Side-chain changes in a minibinder against an IS200/IS605 family transposase

A tyrosine on an accessible strand marked the binding site on this bacterial IS200/IS605 family transposase. The first strand of a 75-residue minibinder paired with its backbone and packed against its side chain, while the binder's first helix lay alongside. All structures and outcomes described here were computed, and none was measured experimentally.

Target sequence: MPQSLTKVLLHIVFSTKHRQPLIDPAFEDRLCAYVNGIIHKQGCKLLIAGGTVDHIHLLVSLSKQIFISTLIGHIKRESSIWVKANGGPRDFYWQEGYGVFSIGQSQVQAVTKYIATQKQHHAKQGFQDEFRSFLQRYQVEYDERYVWD

Starting binder sequence: DEEKMEKMNEKANKLIWFLLEQAEKNGEEVQIYLLFNEKEQKILMGFIIRDKDGKEKTYKIILDPDGNWEFRQLN

This is the structural model for those sequences.
């Protein structure tokens, strides 16, 4: 019996603090490349990153060597420092909260396409509605008062 | 507080890998959700387990930094 099932694929989502539109398209690609470096340094693999001015989606293959929350902490802290040092807003902050959803190998293509088309998707739907849709699709019970910043 | 937050995160991670290993042994599929809520300082974990017959069971676990936890099966 194969032992390949130890691989964990995660769709990670979080926004800028208060959903401020701080991710300028002019540096978004560089931000995602830097995030890829952070993820790789932690022994994980980034399959795709995407987002809009106020949030980011990541599809990540998680290493057994790191906790999910620890990886997200590295991403948020190090990318925030990088943004401030590389022409981004000095008041750039991520929200502290996050959502993580595991996906199966069969879902990789659909999730990749979803992440790749974030700008088209965001033109019709805000981050809050998108995140609520994820919670509903995955049958996650939550308190509306505490989902938002 | 920082030590408590780290222990909460470690507990959540160990539970995730434990459930993944048990599902593999049982031939079950597991889908995992993890949400961190800043105001409550808690981790909400959700698990959907699908057995070999395609029946799904959904579980929720709430963890806090003080070592408290709540478990609920939602069916």
């Amino acid at each position: 019996m194969p032992q390949s099932l130890t691989k964990v694929l995660l769709h990670i989502v979080f926004s800028t603090k208060h959903r401020q539109p701080l991710i300028d398209p002019a540096f978004e690609d560089r931000l995602c490349a830097y995030v890829n470096g952070i993820i790789h340094k932690q022994g994980c693999k980034l399959l795709i990153a995407g987002g809009t001015v106020d949030h980011i989606h990541l599809l990540v293959s998680l290493s057994k060597q790191i906790f999910i929350s620890t990886l997200i902490g590295h991403i948020k802290r190090e990318s925030s420092i990088w943004v401030k040092a590389n022409g981004g807003p000095r008041d750039f902050y991520w929200q502290e909260g996050y959502g993580v959803f595991s996906i199966g190998q069969s879902q990789v293509q659909a999730v990749t396409k979803y992440i790749a088309t974030q700008k088209q998707h965001h033109a019709k739907q805000g981050f809050q509605d998108e995140f609520r849709s994820f919670l509903q699709r995955y049958q996650v019970e939550y308190d509306e008062r505490y989902v938002w910043d | 507080d920082e030590e408590k937050m780290e222990k909460m995160n470690e507990k959540a991670n160990k539970l995730i890998w434990f459930l993944l290993e048990q599902a593999e042994k049982n031939g079950e599929e597991v889908q995992i959700y993890l949400l961190f809520n800043e105001k409550e300082q808690k981790i909400l974990m959700g698990f959907i387990i699908r057995d070999k017959d395609g029946k799904e069971k959904t579980y929720k676990i709430i963890l806090d930094p003080d070592g408290n936890w709540e478990f609920r099966q939602l069916n």

Each step altered the parent sequence, the best binder up to that point. Step 1 made the change E70->S in the fourth strand, where the glutamate had no lasting contact with the target. Predicted affinity was maintained, and the parent sequence was kept. The serine was also out of reach, which probably explains the result, although binder K39 gained contact with target D149.

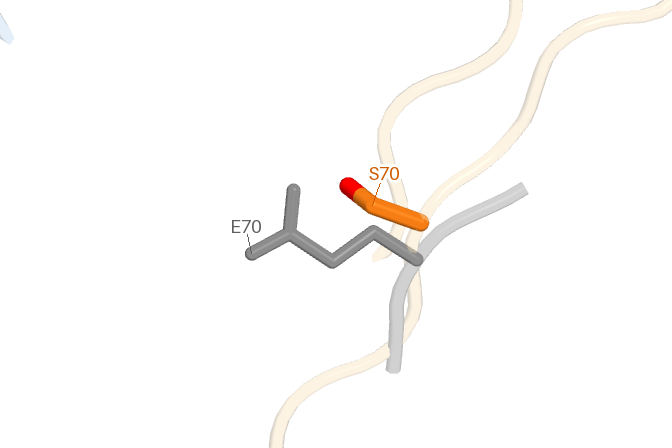
E70->S, with the old side chain gray and the new one orange; target residues, blue in close-ups, are too distant to appear here. In every panel, a dashed line is a polar contact in that particular model; the description keeps to bonds found in a majority of the models.

Step 2 introduced L35->R in the first strand, where the leucine rested against target F131 and L135. The modelled interface became far weaker. The binder could not be placed reliably, plausibly because this hydrophobic patch offered nothing to compensate a buried charge.

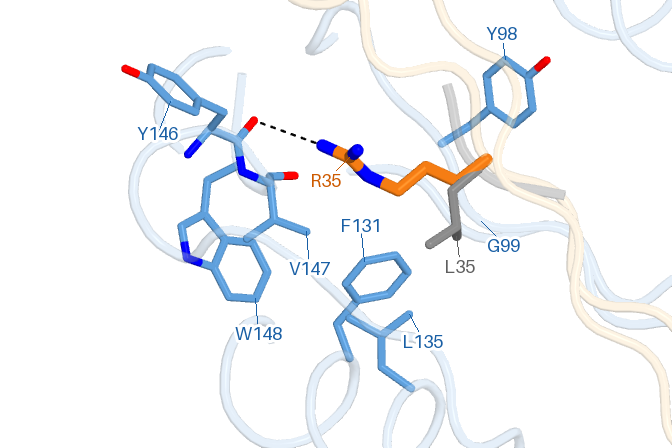
L35->R among target F131, L135, Y146 and V147.

Step 3, N37->Q, lengthened a first-strand residue that touched target Y146. The change appeared to leave predicted affinity lower. No dependable binding geometry emerged, so a poor fit of the longer amide remained only a possibility.

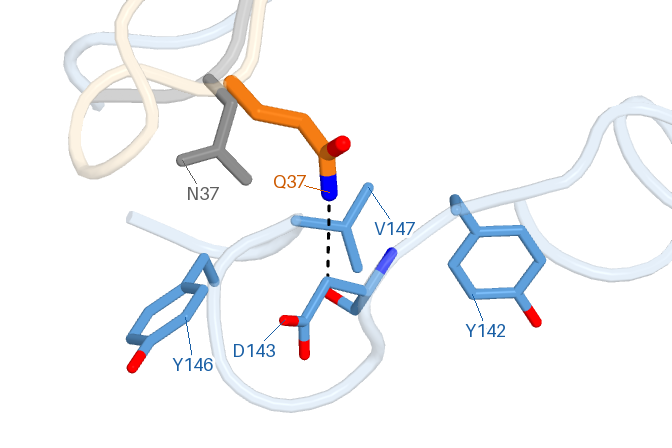
N37->Q near target Y142, D143, Y146 and V147.

Step 4 combined N13->H and W17->M in the first helix, where the asparagine touched target F67 and the tryptophan touched target T6, V8 and K64. The pair made for a far better predicted binder, which became the parent sequence. H13 retained F67 and hydrogen-bonded to the backbone of target I68, while M17 lay against target V8 and I68. Binder K14 and I48 also reached target F67 and Q139, respectively. The hydrogen bond and the flexible hydrophobic side chain may both have helped, but neither change was tested alone.

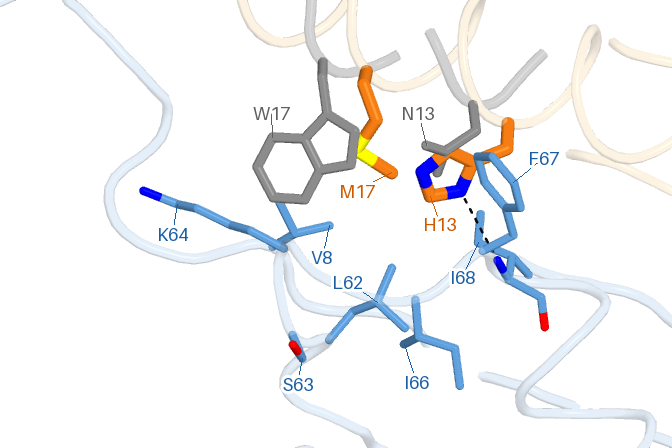
N13->H and W17->M beside target V8, K64, F67 and I68.

Step 5 paired L34->F with F36->M in the first strand. Both original residues contacted target Y98, and F36 also covered target E96 and G97. Predicted affinity worsened greatly. Strand pairing persisted and F34 added target I68 and V100, but M36 touched only Y98. Binder E38 lost its salt bridge to target K17, and the hydrogen bonds from binder Y33 and E38 to the target backbone disappeared. Removing the ring at 36 or crowding position 34 could each have been responsible.

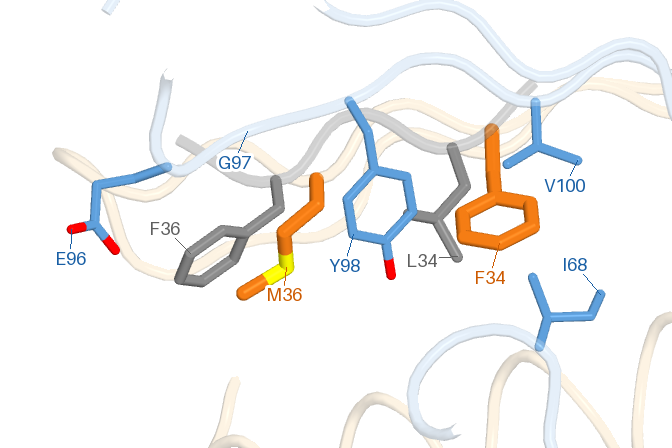
L34->F and F36->M with target I68, E96, G97, Y98 and V100.

Step 6 made the helix changes N9->R and E10->F, at residues touching target S69 and F67, respectively. Under these changes, the computed interface became much weaker. Both new side chains kept the same partners, but binder K14 lost target F67, perhaps displaced by the added ring.

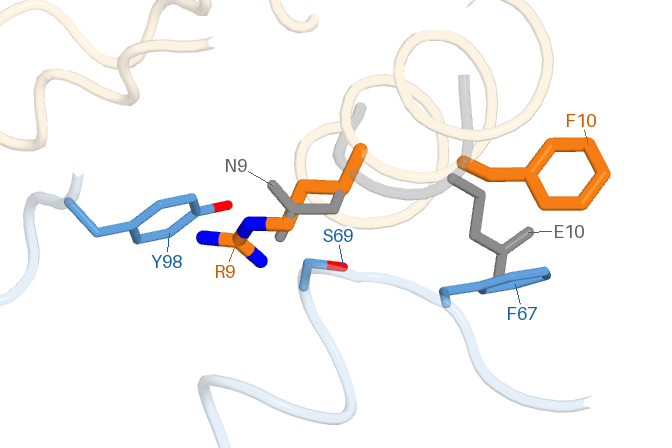
N9->R and E10->F near target F67, S69 and Y98.

Step 7 introduced L44->R in the second strand, where the leucine had no persistent target contact. This appeared to lower the expected affinity. The arginine only grazed target E141 and Y142. Binder L35, N37 and K39 gained packing around target Y146 and V147, but hydrogen bonds were lost from binder Y33 to target E141 and from binder E38 and Q41 to target E96. Those losses may have outweighed the gains.

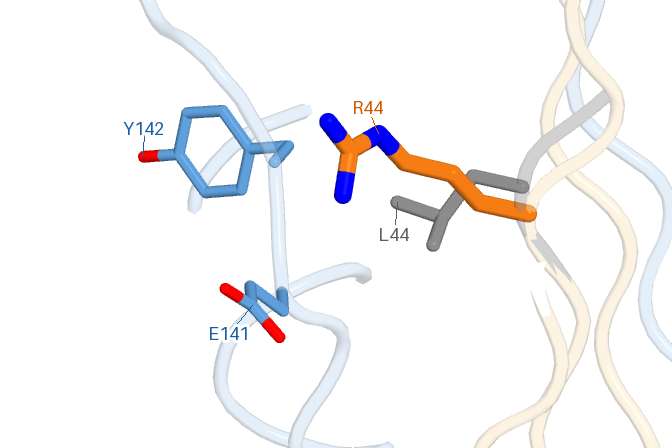
L44->R beside target E141 and Y142.

Step 8, E38->I, replaced a loop glutamate that formed a salt bridge with target K17 and hydrogen-bonded to the backbone of target E96, despite lying near that residue's negative charge. The result was a far worse predicted binder. Its placement was uncertain, possibly because isoleucine could supply neither polar interaction.

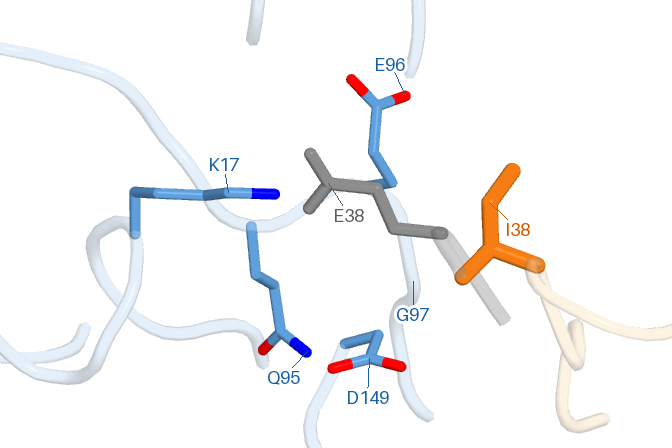
E38->I with target K17, Q95, E96 and D149.

Step 9 applied E10->F alone, replacing the glutamate that lay against target F67. Predicted affinity worsened. F10 touched F67, and binder K14 again lost that contact, suggesting competition for the same surface. The larger decline in step 6 implied that N9->R had added a penalty there.

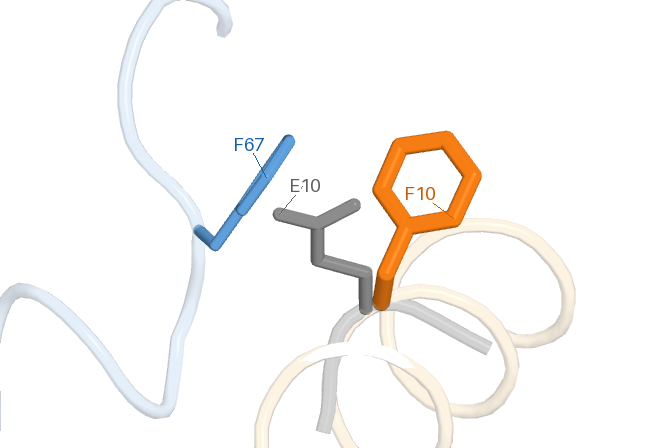
E10->F beside target F67.

Step 10 combined L34->M and K39->E. The leucine touched target Y98 and paired with the backbone of target V100, while the loop lysine touched target D149. The modelled interface became neither clearly stronger nor weaker, and neither change was retained. M34 kept the pairing and added packing against target I68 and V100, E39 had no regular partner, and binder Y33 lost its hydrogen bond. The changes may have been individually neutral or may have offset each other.

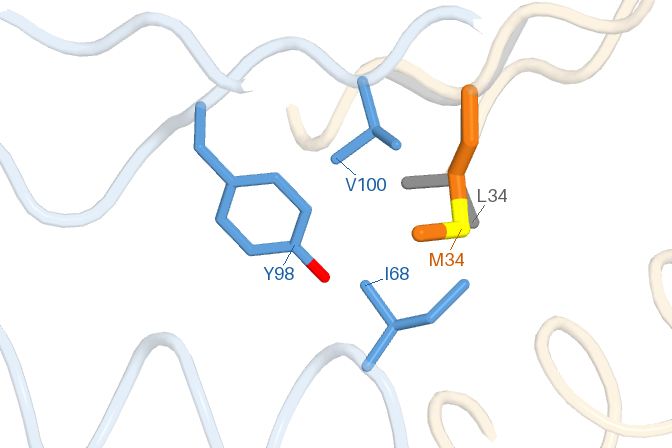
L34->M with target I68, Y98 and V100.

Step 11, E38->H, replaced the glutamate that linked the loop to target K17 and the E96 backbone. This seemed to leave predicted affinity far lower. Histidine merely rested against E96, and the binder shifted, gaining contacts with target Y138 and Y146 while losing others with target L5, F67 and E141. Together with step 8, this suggested that the carboxylate helped position the binder.

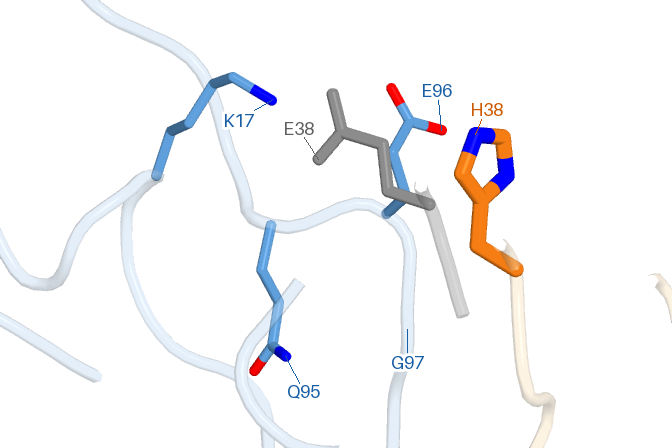
E38->H near target K17, Q95, E96 and G97.

Step 12 made the first-strand change Y33->A, removing a ring that touched target F101 and V140 and a hydrogen bond to the backbone of target E141. It made for a better predicted binder and was carried forward. The alanine retained F101 and contacted target Y138. A small side chain may have let the strand settle more easily, although the contacts alone did not explain the gain.

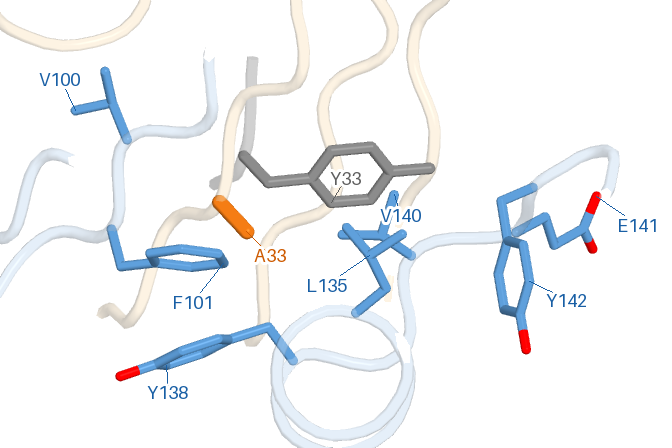
Y33->A among target F101, Y138, V140 and E141.

Step 13, I48->A, shortened a second-strand residue that lay against target Y138. Computed affinity was maintained, and the parent sequence stood. The alanine only brushed target R137 and Y138, while binder E21 and Q31 gained hydrogen bonds to target S4 and R137, respectively. The lost packing was presumably minor or compensated.

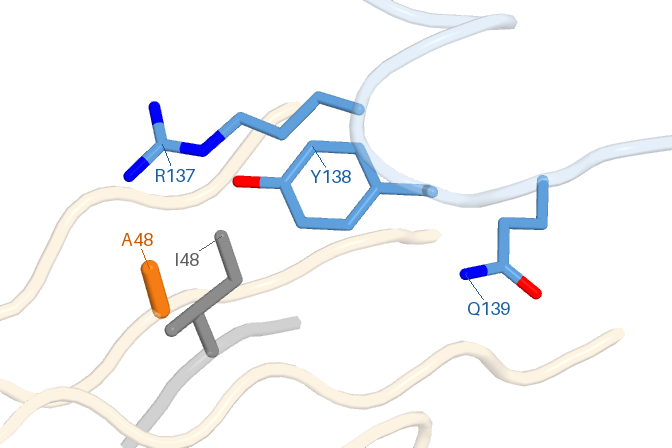
I48->A near target R137, Y138 and Q139.

Step 14 introduced Q31->K in the first strand, where the glutamine touched target Y138. The predicted interface was about as strong as before, and the change was not kept. Lysine made the same contact, suggesting that either long polar side chain could serve.

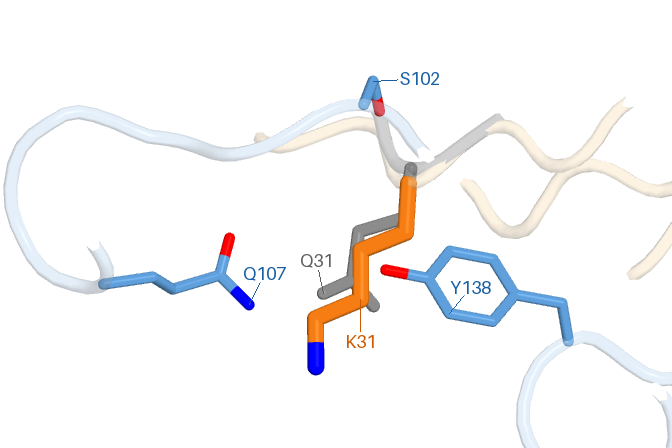
Q31->K with target S102, Q107 and Y138.

Step 15, M17->R, replaced the helix methionine resting on target V8. Modelled affinity came out far lower. The arginine left V8 to contact target K64 and hydrogen-bond to the backbone of target S63, and binder K14 lost target F67. The new bond probably could not repay the lost hydrophobic packing, particularly with a positive charge now beside a lysine.

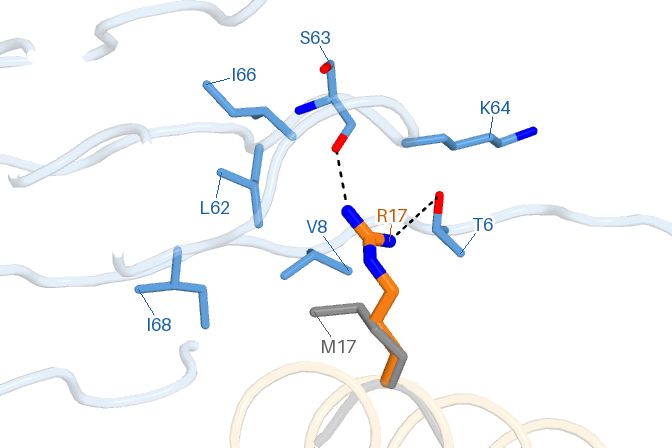
M17->R near target V8, S63, K64 and I68.

Step 16 applied L44->R to the parent sequence now carrying A33, in which the leucine touched target V140. The change made for a better predicted binder and was retained. R44 formed a salt bridge with target E141, binder N9 hydrogen-bonded to target Y98, and binder L35 reached target Y142. Only Y33->A distinguished this variant from that of step 7, so removing the tyrosine probably gave the arginine access to E141.

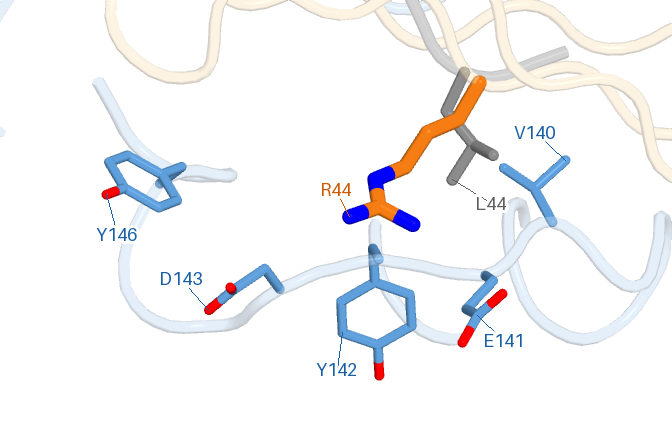
L44->R with target V140, E141, Y142 and D143.

The best design carried N13->H, W17->M, Y33->A and L44->R. It was predicted to bind far better than the starting sequence, and its interface was modelled with confidence.

Final binder sequence: DEEKMEKMNEKAHKLIMFLLEQAEKNGEEVQIALLFNEKEQKIRMGFIIRDKDGKEKTYKIILDPDGNWEFRQLN

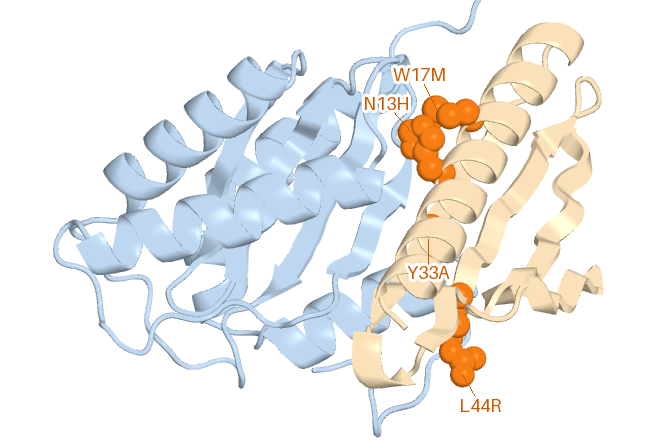
The final complex, with the target pale blue, the binder pale orange and the side chains that differ from the start as orange spheres.

Overall, the predictions favored a binder strand whose backbone at positions 32, 34 and 36 paired with target S102, V100 and Y98. Along it, they favored a small residue at 33, hydrophobic leucine at 35 against target F131 and L135, and asparagine over glutamine at 37. Glutamate was preferred at 38, although its salt bridge to target K17 was absent from the final model. In the helix, the favored combination was histidine at 13, bonded to the backbone of target I68, with methionine at 17 against target V8. Arginine at 44, facing target E141, helped only once position 33 was small, while positions 31, 48 and 70 tolerated the substitutions tried. The predictions disfavored arginine at the hydrophobic positions 17 and 35, phenylalanine at 10, and the joint replacement of L34 and F36 by phenylalanine and methionine.